# Tuning a minibinder against a ribbon-helix-helix protein

Our target is a ribbon-helix-helix domain-containing protein from Bacillota.

Target sequence: MKKVVKVKAPKEVAEAYKMIKKKIDYPVLLQDKWAFEDFLQLKEKIDIMLTIESFSAPGYIKRDDSITVYVEEALLDQLKERAEELGVKRNTIMIQAIKNYCTYHGKEIGIKFDWSF

Starting binder: SNGSSGETITVERKNGKVTRKELRKAIKKVAKVNPKMMKKYAPHAEKLLKKPSTLEKALDLLKYIPNVKVRS

This is the structural model for those sequences.
């Protein structure tokens, strides 16, 4: 069963994802699925350098926007389990997964995202 | 096949993995029974078939065509 999830996220991530989804002509719901599945697979094949900018440390990036995603409940459960393994909130890894997706697909269409964090 | 829009085209995984060969078989069958949907997704599917790492994404895309089911 698909769930509607609002991901509180920095505006620059929300805008990048909106741009990437528009420029990469795949079904929007598949892009949500693929962004999170790609992130989860990094753990199984190579140690991920999860650049979890400390969300509790000074310099915390304001999550002043939101990203609405449509995700199967089973995939959300996997994201929750991975977040627990990493010691962070699920929202944090969902933001990171979206950043990674944007970075990867941006390269394919000649866009470089210069993330502030 | 008589091209019924209700026909189910099943993609089977081999050893837990989808293969390019199975995906191409499915694409040929879908093109016969649902040419409008295949025309819409064919360029994307062909792009995803080029790399082994995107074959699962190609299957995901084909599943947007109502005739396509996956059996594992």
């Amino acid at each position: 069963m698909k769930k509607v999830v609002k991901v509180k996220a920095p505006k620059e991530v929300a805008e990048a994802y909106k741009m990437i989804k528009k420029k990469i002509d795949y079904p929007v719901l598949l892009q949500d699925k693929w962004a999170f599945e790609d992130f989860l697979q990094l753990k199984e094949k190579i140690d991920i350098m999860l650049t979890i900018e400390s969300f509790s440390a000074p310099g915390y990036i304001k999550r002043d926007d939101s990203i609405t995603v449509y995700v199967e409940e089973a995939l959300l459960d996997q994201l929750k389990e991975r977040a627990e393994e990493l010691g962070v909130k699920r929202n944090t890894i969902m933001i990171q997964a979206i950043k990674n997706y944007c970075t990867y697909h941006g390269k394919e269409i000649g866009i470089k995202f210069d993330w502030s964090f | 096949s008589n091209g019924s829009s209700g026909e189910t085209i099943t993609v089977e995984r081999k050893n837990g993995k989808v293969t390019r060969k199975e995906l191409r078989k499915a694409i040929k069958k879908v093109a016969k029974v649902n040419p409008k949907m295949m025309k819409k997704y064919a360029p994307h599917a062909e792009k995803l078939l080029k790399k082994p790492s995107t074959l699962e994404k190609a299957l995901d895309l084909l599943k947007y065509i109502p005739n396509v089911k996956v059996r594992s």

Every structure here is computed rather than measured, as is every verdict on whether a mutation strengthens, weakens or preserves binding.

## Arginine in place of Lys47

We begin on the binder's second helix, where Lys47 just grazes the target's Tyr26, and put in arginine. The predicted outcome is essentially no change in affinity. Arginine keeps the positive charge and likewise only brushes Tyr26, so the starting design remains the running best.

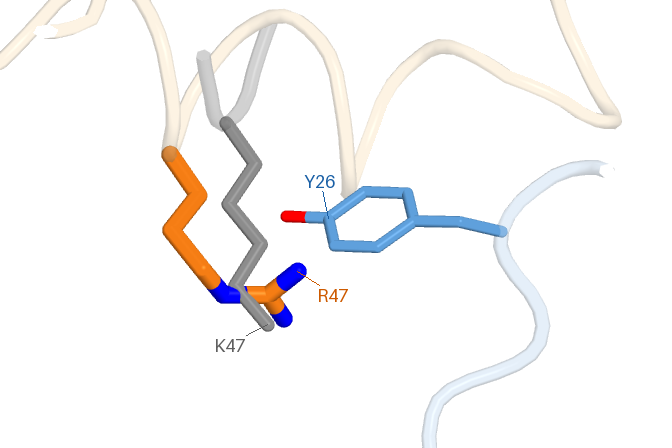
Arginine in place of Lys47 near Tyr26, with the old side chain gray, the new one orange and target residues blue. Here and below, any dashes link polar atoms that lie close in one sampled model; some don't hold up in repeat predictions, and the text doesn't count them.

## Phenylalanine in place of Tyr64

Tyr64, on the binder's third helix, rests against the target's Pro27 and Leu30. With phenylalanine there, predicted binding resembles that of the running best. The ring keeps the same partners, which suggests the hydroxyl is dispensable. Tyrosine stays.

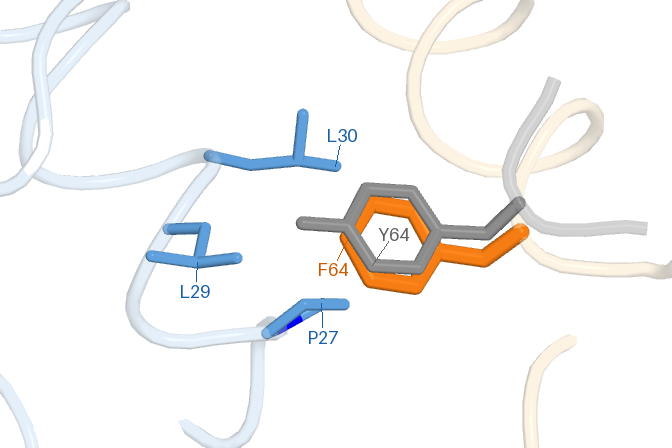
Phenylalanine in place of Tyr64, beside the target's Pro27, Leu29 and Leu30.

## Lysine in place of His44

His44, in the second helix, lies against the target's Asp25 and Tyr26 and hydrogen-bonds to the Asp25 backbone. Our model suggests that lysine here enhances recognition of the target. It keeps the packing and trades the backbone bond for a salt bridge to Asp25, a plausible source of the gain. This mutant becomes the running best.

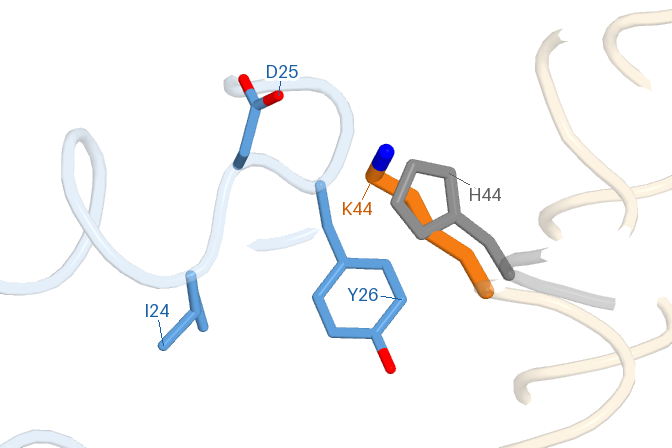
Lysine in place of His44, with the target's Ile24, Asp25 and Tyr26.

## Isoleucine in place of Lys57

In the third helix, Lys57 leans on the target's Trp34 and forms a salt bridge with Asp38. If I had to sum up the prediction for isoleucine here, it'd be much worse. No reliable binding arrangement emerges, and we keep lysine. Presumably a short, branched hydrocarbon cannot replace a chain that both lies along a ring and delivers a charge.

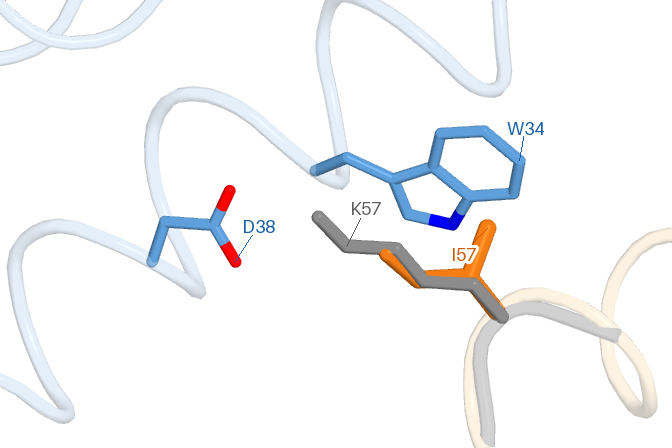
Isoleucine in place of Lys57, laid onto the earlier pose by the target's Trp34 and Asp38.

## Lysine in place of Pro43

Pro43 sits in the second helix, with no lasting contact with the target. For lysine here, the predicted outcome is a gain of affinity, and we carry it forward. Lysine makes no steady contact either, so the contacts don't explain the gain. Removing a proline might steady the helix, but that is conjecture.

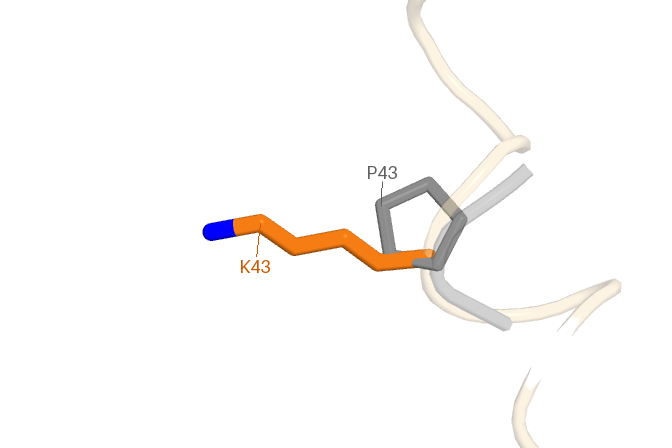
Lysine in place of Pro43, with no target residue near enough to draw.

## Histidine in place of Lys44, glutamate in place of Pro52

Now we restore histidine at 44, where lysine packs against the target's Asp25 and Tyr26 and pairs with the Asp25 charge. We also put glutamate in place of Pro52, a loop residue with no steady target contact. Predicted binding surpasses that of the running best, and both mutations stay.

His44 rests on Tyr26 and now hydrogen-bonds to the target backbone at Ile24 as well as Asp25, while Glu52 finds no regular partner. Elsewhere in this design, the binder's Lys47 pairs with the target's Glu108. Because the mutations arrive together, we cannot say that histidine itself beats lysine.

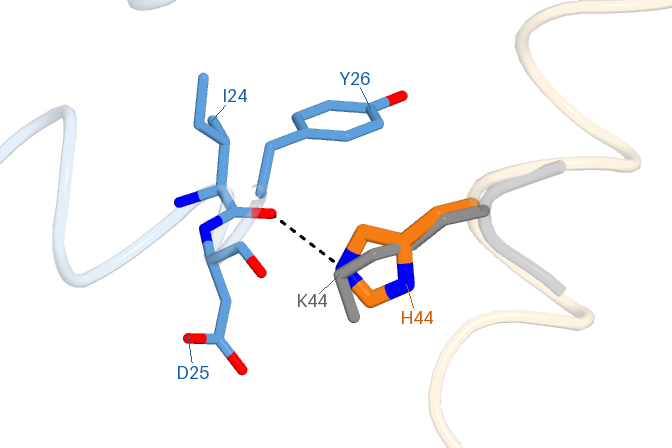
Histidine in place of Lys44, with the target's Ile24, Asp25 and Tyr26.

## Arginine in place of Lys47, glutamine in place of Ser72

With Lys47 now bridging to the target's Glu108, we revisit arginine, along with glutamine for Ser72, the terminal residue, which has no steady contact. Our model suggests that the pair hinders recognition, so neither is kept. Arg47 gives up Glu108 to pack against and hydrogen-bond with Tyr26, and Gln72 stays unengaged. Arginine may have been harmless earlier because there was no bridge to lose, though Gln72 could also contribute.

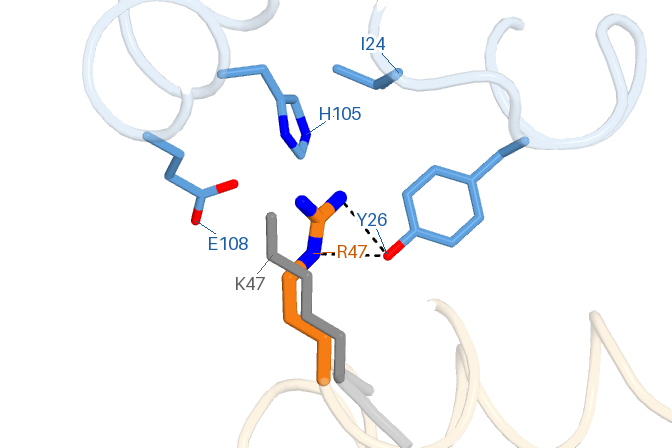
Arginine in place of Lys47, among the target's Ile24, Tyr26, His105 and Glu108.

## Lysine in place of Arg20, glutamine in place of His44

Arg20, in the first helix, has no steady target contact, while His44 holds the target's Ile24 and Asp25 backbone and touches Tyr26. They become lysine and glutamine. My summary of the prediction: much worse, and we keep neither.

Lys20 stays unengaged. Gln44 retains Asp25 and Tyr26 but loses Ile24, and the Lys47 bridge to Glu108 disappears. The binder's Lys40 now pairs with Asp25, and its Leu61 reaches Tyr26 and Trp34. The binder seems to shift, gaining contacts that don't repay the losses.

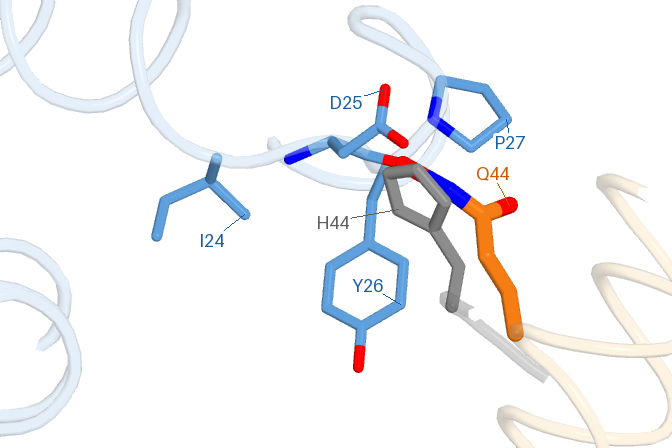
Glutamine in place of His44, with target residues Ile24 through Pro27.

## Glutamine in place of Tyr64

Next, glutamine replaces the Tyr64 ring that covers the target's Pro27 and Leu30. The predicted outcome is a large loss of affinity, so tyrosine stays. Glutamine touches the same residues, but the binder's Leu48 loses contact with Tyr26. Since phenylalanine was tolerated, I infer that this nonpolar patch prefers a flat ring to a flexible amide.

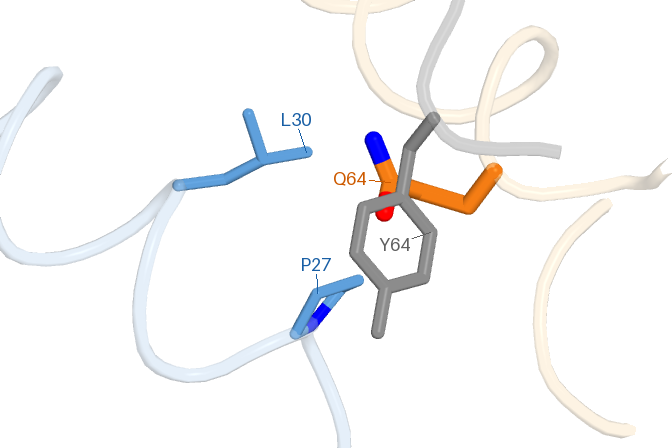
Glutamine in place of Tyr64, by the target's Pro27 and Leu30.

## Isoleucine in place of Leu48, tryptophan in place of Tyr64

Leu48, in the second helix, packs against the target's Tyr26, and Tyr64 against Pro27 and Leu30. With isoleucine and tryptophan there, predicted binding trails far behind the running best, which stands. The model cannot place this mutant with confidence. Both positions stay hydrophobic, so shape may be the trouble: branching near the backbone, a larger ring, or both.

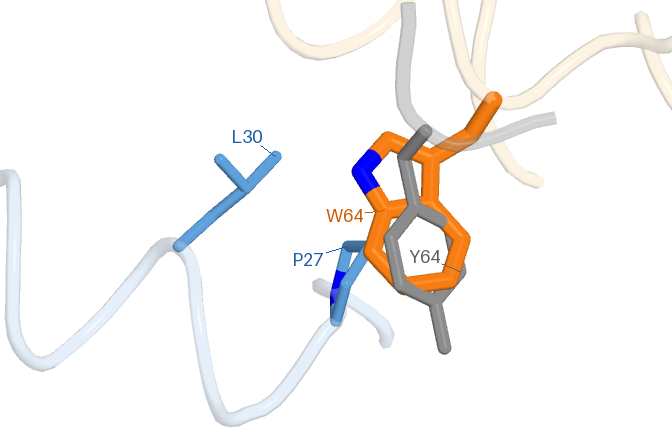
Tryptophan in place of Tyr64, by the target's Pro27 and Leu30.

## Glutamate in place of both Tyr41 and Lys57

Tyr41, in the second helix, sits against the target's Pro27, and Lys57 engages Trp34 and Asp38. Our model suggests that glutamate at both positions severely hinders recognition, and we drop the pair. The binder's position becomes uncertain. Losing a ring on Pro27 could be costly, as could turning a negative charge toward Asp38; we can't separate the two.

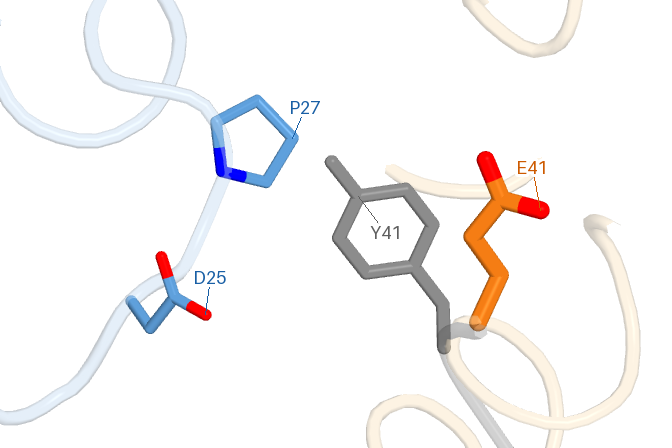
Glutamate in place of Tyr41, laid onto the earlier pose near the target's Asp25 and Pro27.

## Phenylalanine in place of Leu61

Leu61, on the third helix, also touches the target's Pro27. Summing up phenylalanine here, the prediction is far worse, so leucine stays. The ring still meets Pro27, but the binder's Asp60 comes off Leu30, while His44 gains packing against Asp25. The extra bulk probably nudges the neighbors out of a close fit.

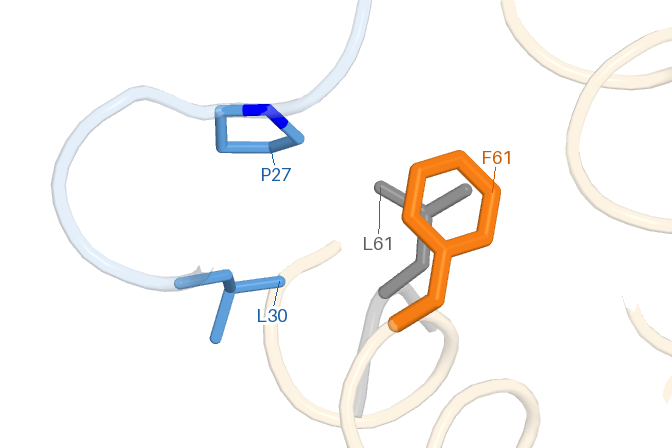
Phenylalanine in place of Leu61, by the target's Pro27 and Leu30.

## Phenylalanine in place of Asp60, tryptophan in place of Tyr64

Asp60, in the third helix, packs against the target's Leu30 and Trp34, hydrogen-bonds to Trp34 and pairs with Lys33, despite lying near the like-charged Glu37. It becomes phenylalanine, while Tyr64, over Pro27 and Leu30, becomes tryptophan. The predicted outcome is a steep loss of affinity, and neither is kept. No dependable complex appears. Phenylalanine cannot make aspartate's polar bonds, and the added bulk at either position may crowd Leu30.

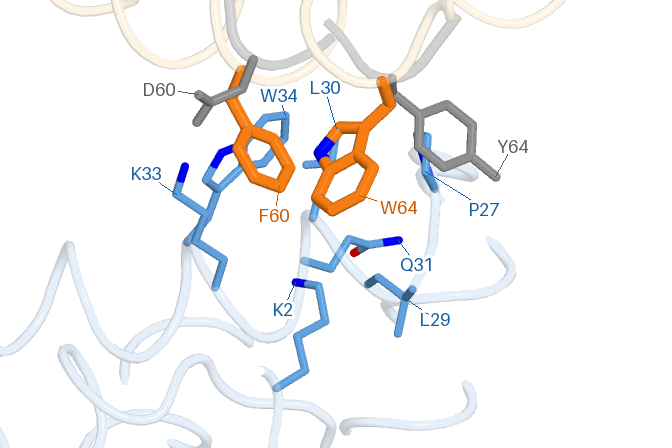
Phenylalanine in place of Asp60 and tryptophan in place of Tyr64, laid onto the earlier pose near the target's Pro27, Leu30, Lys33 and Trp34.

## Phenylalanine in place of Lys47

Here phenylalanine replaces the lysine that pairs with the target's Glu108. Predicted binding falls well short of the running best, so Lys47 stays. The ring packs against the target's Tyr104 and Glu108 but has no charge to offer. This lone mutation supports the idea that the salt bridge matters.

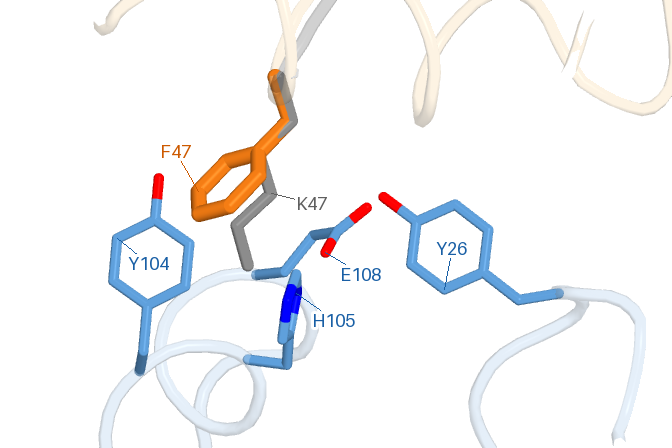
Phenylalanine in place of Lys47, with the old binder laid onto the new pose near the target's Tyr26, Tyr104, His105 and Glu108.

## Asparagine in place of both Asp60 and Leu61

Asp60 engages the target's Leu30, Lys33 and Trp34, and Leu61 touches Pro27. Our model suggests that asparagine at both greatly hinders recognition, and we discard the mutant. It yields no trustworthy placement. Asn60 has roughly aspartate's shape without the charge for Lys33, and Asn61 brings a polar group to a nonpolar contact. Either could be responsible.

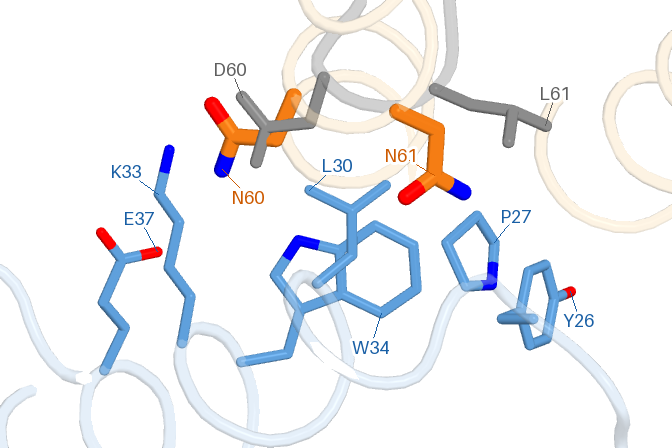
Asparagine in place of Asp60 and Leu61, laid onto the earlier pose near the target's Pro27, Leu30, Lys33 and Trp34.

## Glutamine in place of His44, methionine in place of Tyr64

Glutamine again replaces His44, on the target's Ile24, Asp25 and Tyr26, this time with methionine for Tyr64, on Pro27 and Leu30. In brief, the prediction is much worse, and the running best stands.

Met64 keeps tyrosine's partners. As before, Gln44 loses Ile24, Lys47 loses Glu108, Lys40 finds Asp25, and Leu61 reaches Tyr26 and Trp34. That repeated rearrangement points toward glutamine, although we haven't seen it alone and methionine may add to the cost.

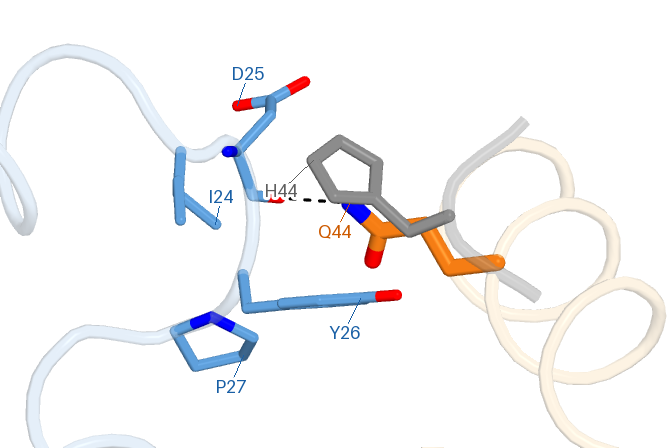
Glutamine in place of His44, beside the target's Ile24, Asp25, Tyr26 and Pro27.

## Isoleucine in place of Leu48, serine in place of Asp60

Isoleucine replaces Leu48, against the target's Tyr26, and serine replaces Asp60, amid Leu30, Lys33 and Trp34. The predicted outcome is a major loss of affinity, so we keep neither. The model settles on no convincing arrangement. Serine is short and cannot form the Lys33 salt bridge, but isoleucine may share the blame.

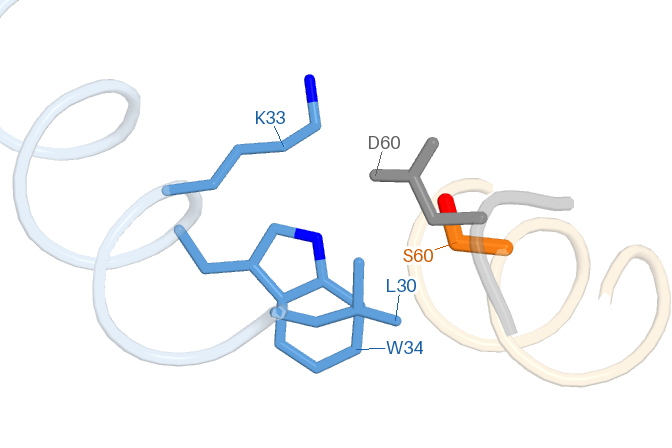
Serine in place of Asp60, with the target's Leu30, Lys33 and Trp34.

## Glutamate in place of His44

Now glutamate alone replaces His44, with its bonds to the target's Ile24 and Asp25 backbone and its packing against Tyr26. Predicted binding lags far behind the running best, and histidine stays. Glu44 packs against Asp25 and Tyr26 and hydrogen-bonds to Tyr26, but it loses the backbone bonds and sets a negative charge beside Asp25. Repulsion is a likely factor, consistent with lysine's earlier gain here.

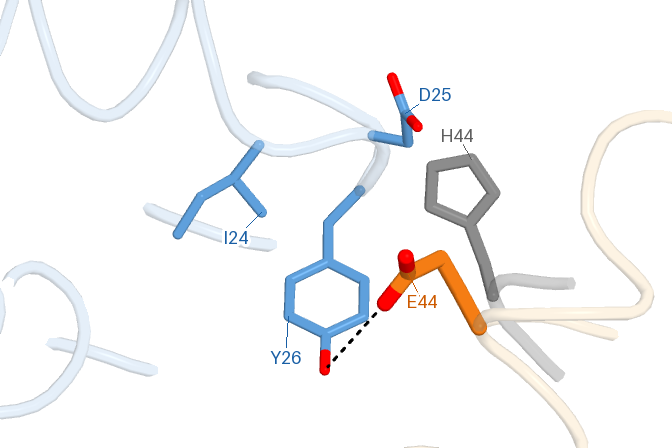
Glutamate in place of His44, with the target's Ile24, Asp25 and Tyr26.

## Tryptophan in place of Lys57

Tryptophan replaces Lys57, which lies along the target's Trp34 and pairs with Asp38. Our model suggests that this badly hinders recognition, so lysine stays. Again, no reliable complex emerges. Large and small hydrophobic replacements both fare poorly, which implicates lysine's charge and slender reach.

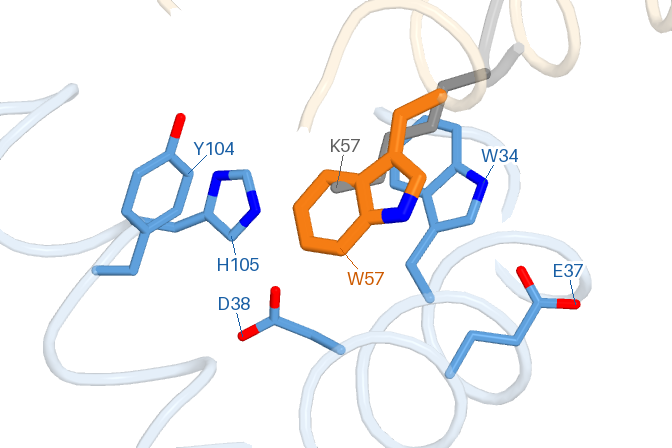
Tryptophan in place of Lys57, near the target's Trp34, Glu37, Asp38, Tyr104 and His105.

## What this target wants from a binder

The overall best design carries lysine in place of Pro43 and glutamate in place of Pro52, with histidine restored at 44. It has a confidently modelled interface and is predicted to bind far better than the starting design.

Final binder: SNGSSGETITVERKNGKVTRKELRKAIKKVAKVNPKMMKKYAKHAEKLLKKESTLEKALDLLKYIPNVKVRS

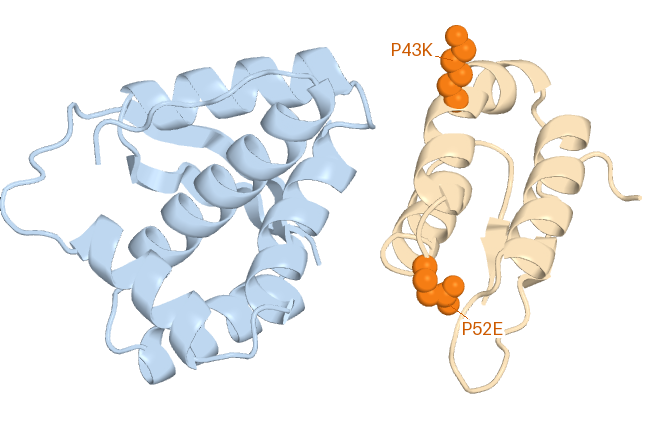
The final complex, with the target pale blue, the binder pale orange and the side chains that differ from the start as orange spheres.

Neither retained mutation steadily touches the target, so any benefit is presumably indirect. The interface does gain contacts: His44 reaches the target's Ile24, Lys47 pairs with Glu108, and the binder's Lys51 hydrogen-bonds to Tyr104.

Over the target's Tyr26, Pro27 and Leu30, the predictions favor closely fitted nonpolar side chains: Tyr41, Leu48, Leu61, and tyrosine or phenylalanine at 64. Around that patch, they favor histidine or lysine at 44 for Asp25, Lys47 for Glu108, Lys57 for Trp34 and Asp38, and Asp60 for Lys33 and Trp34. The case for Tyr41, Leu48 and Asp60 is less direct, since they change only alongside other mutations.

The predictions argue against a negative charge beside Asp25, hydrophobic replacements for the salt-bridging lysines, extra bulk at 61 and a polar amide at 64.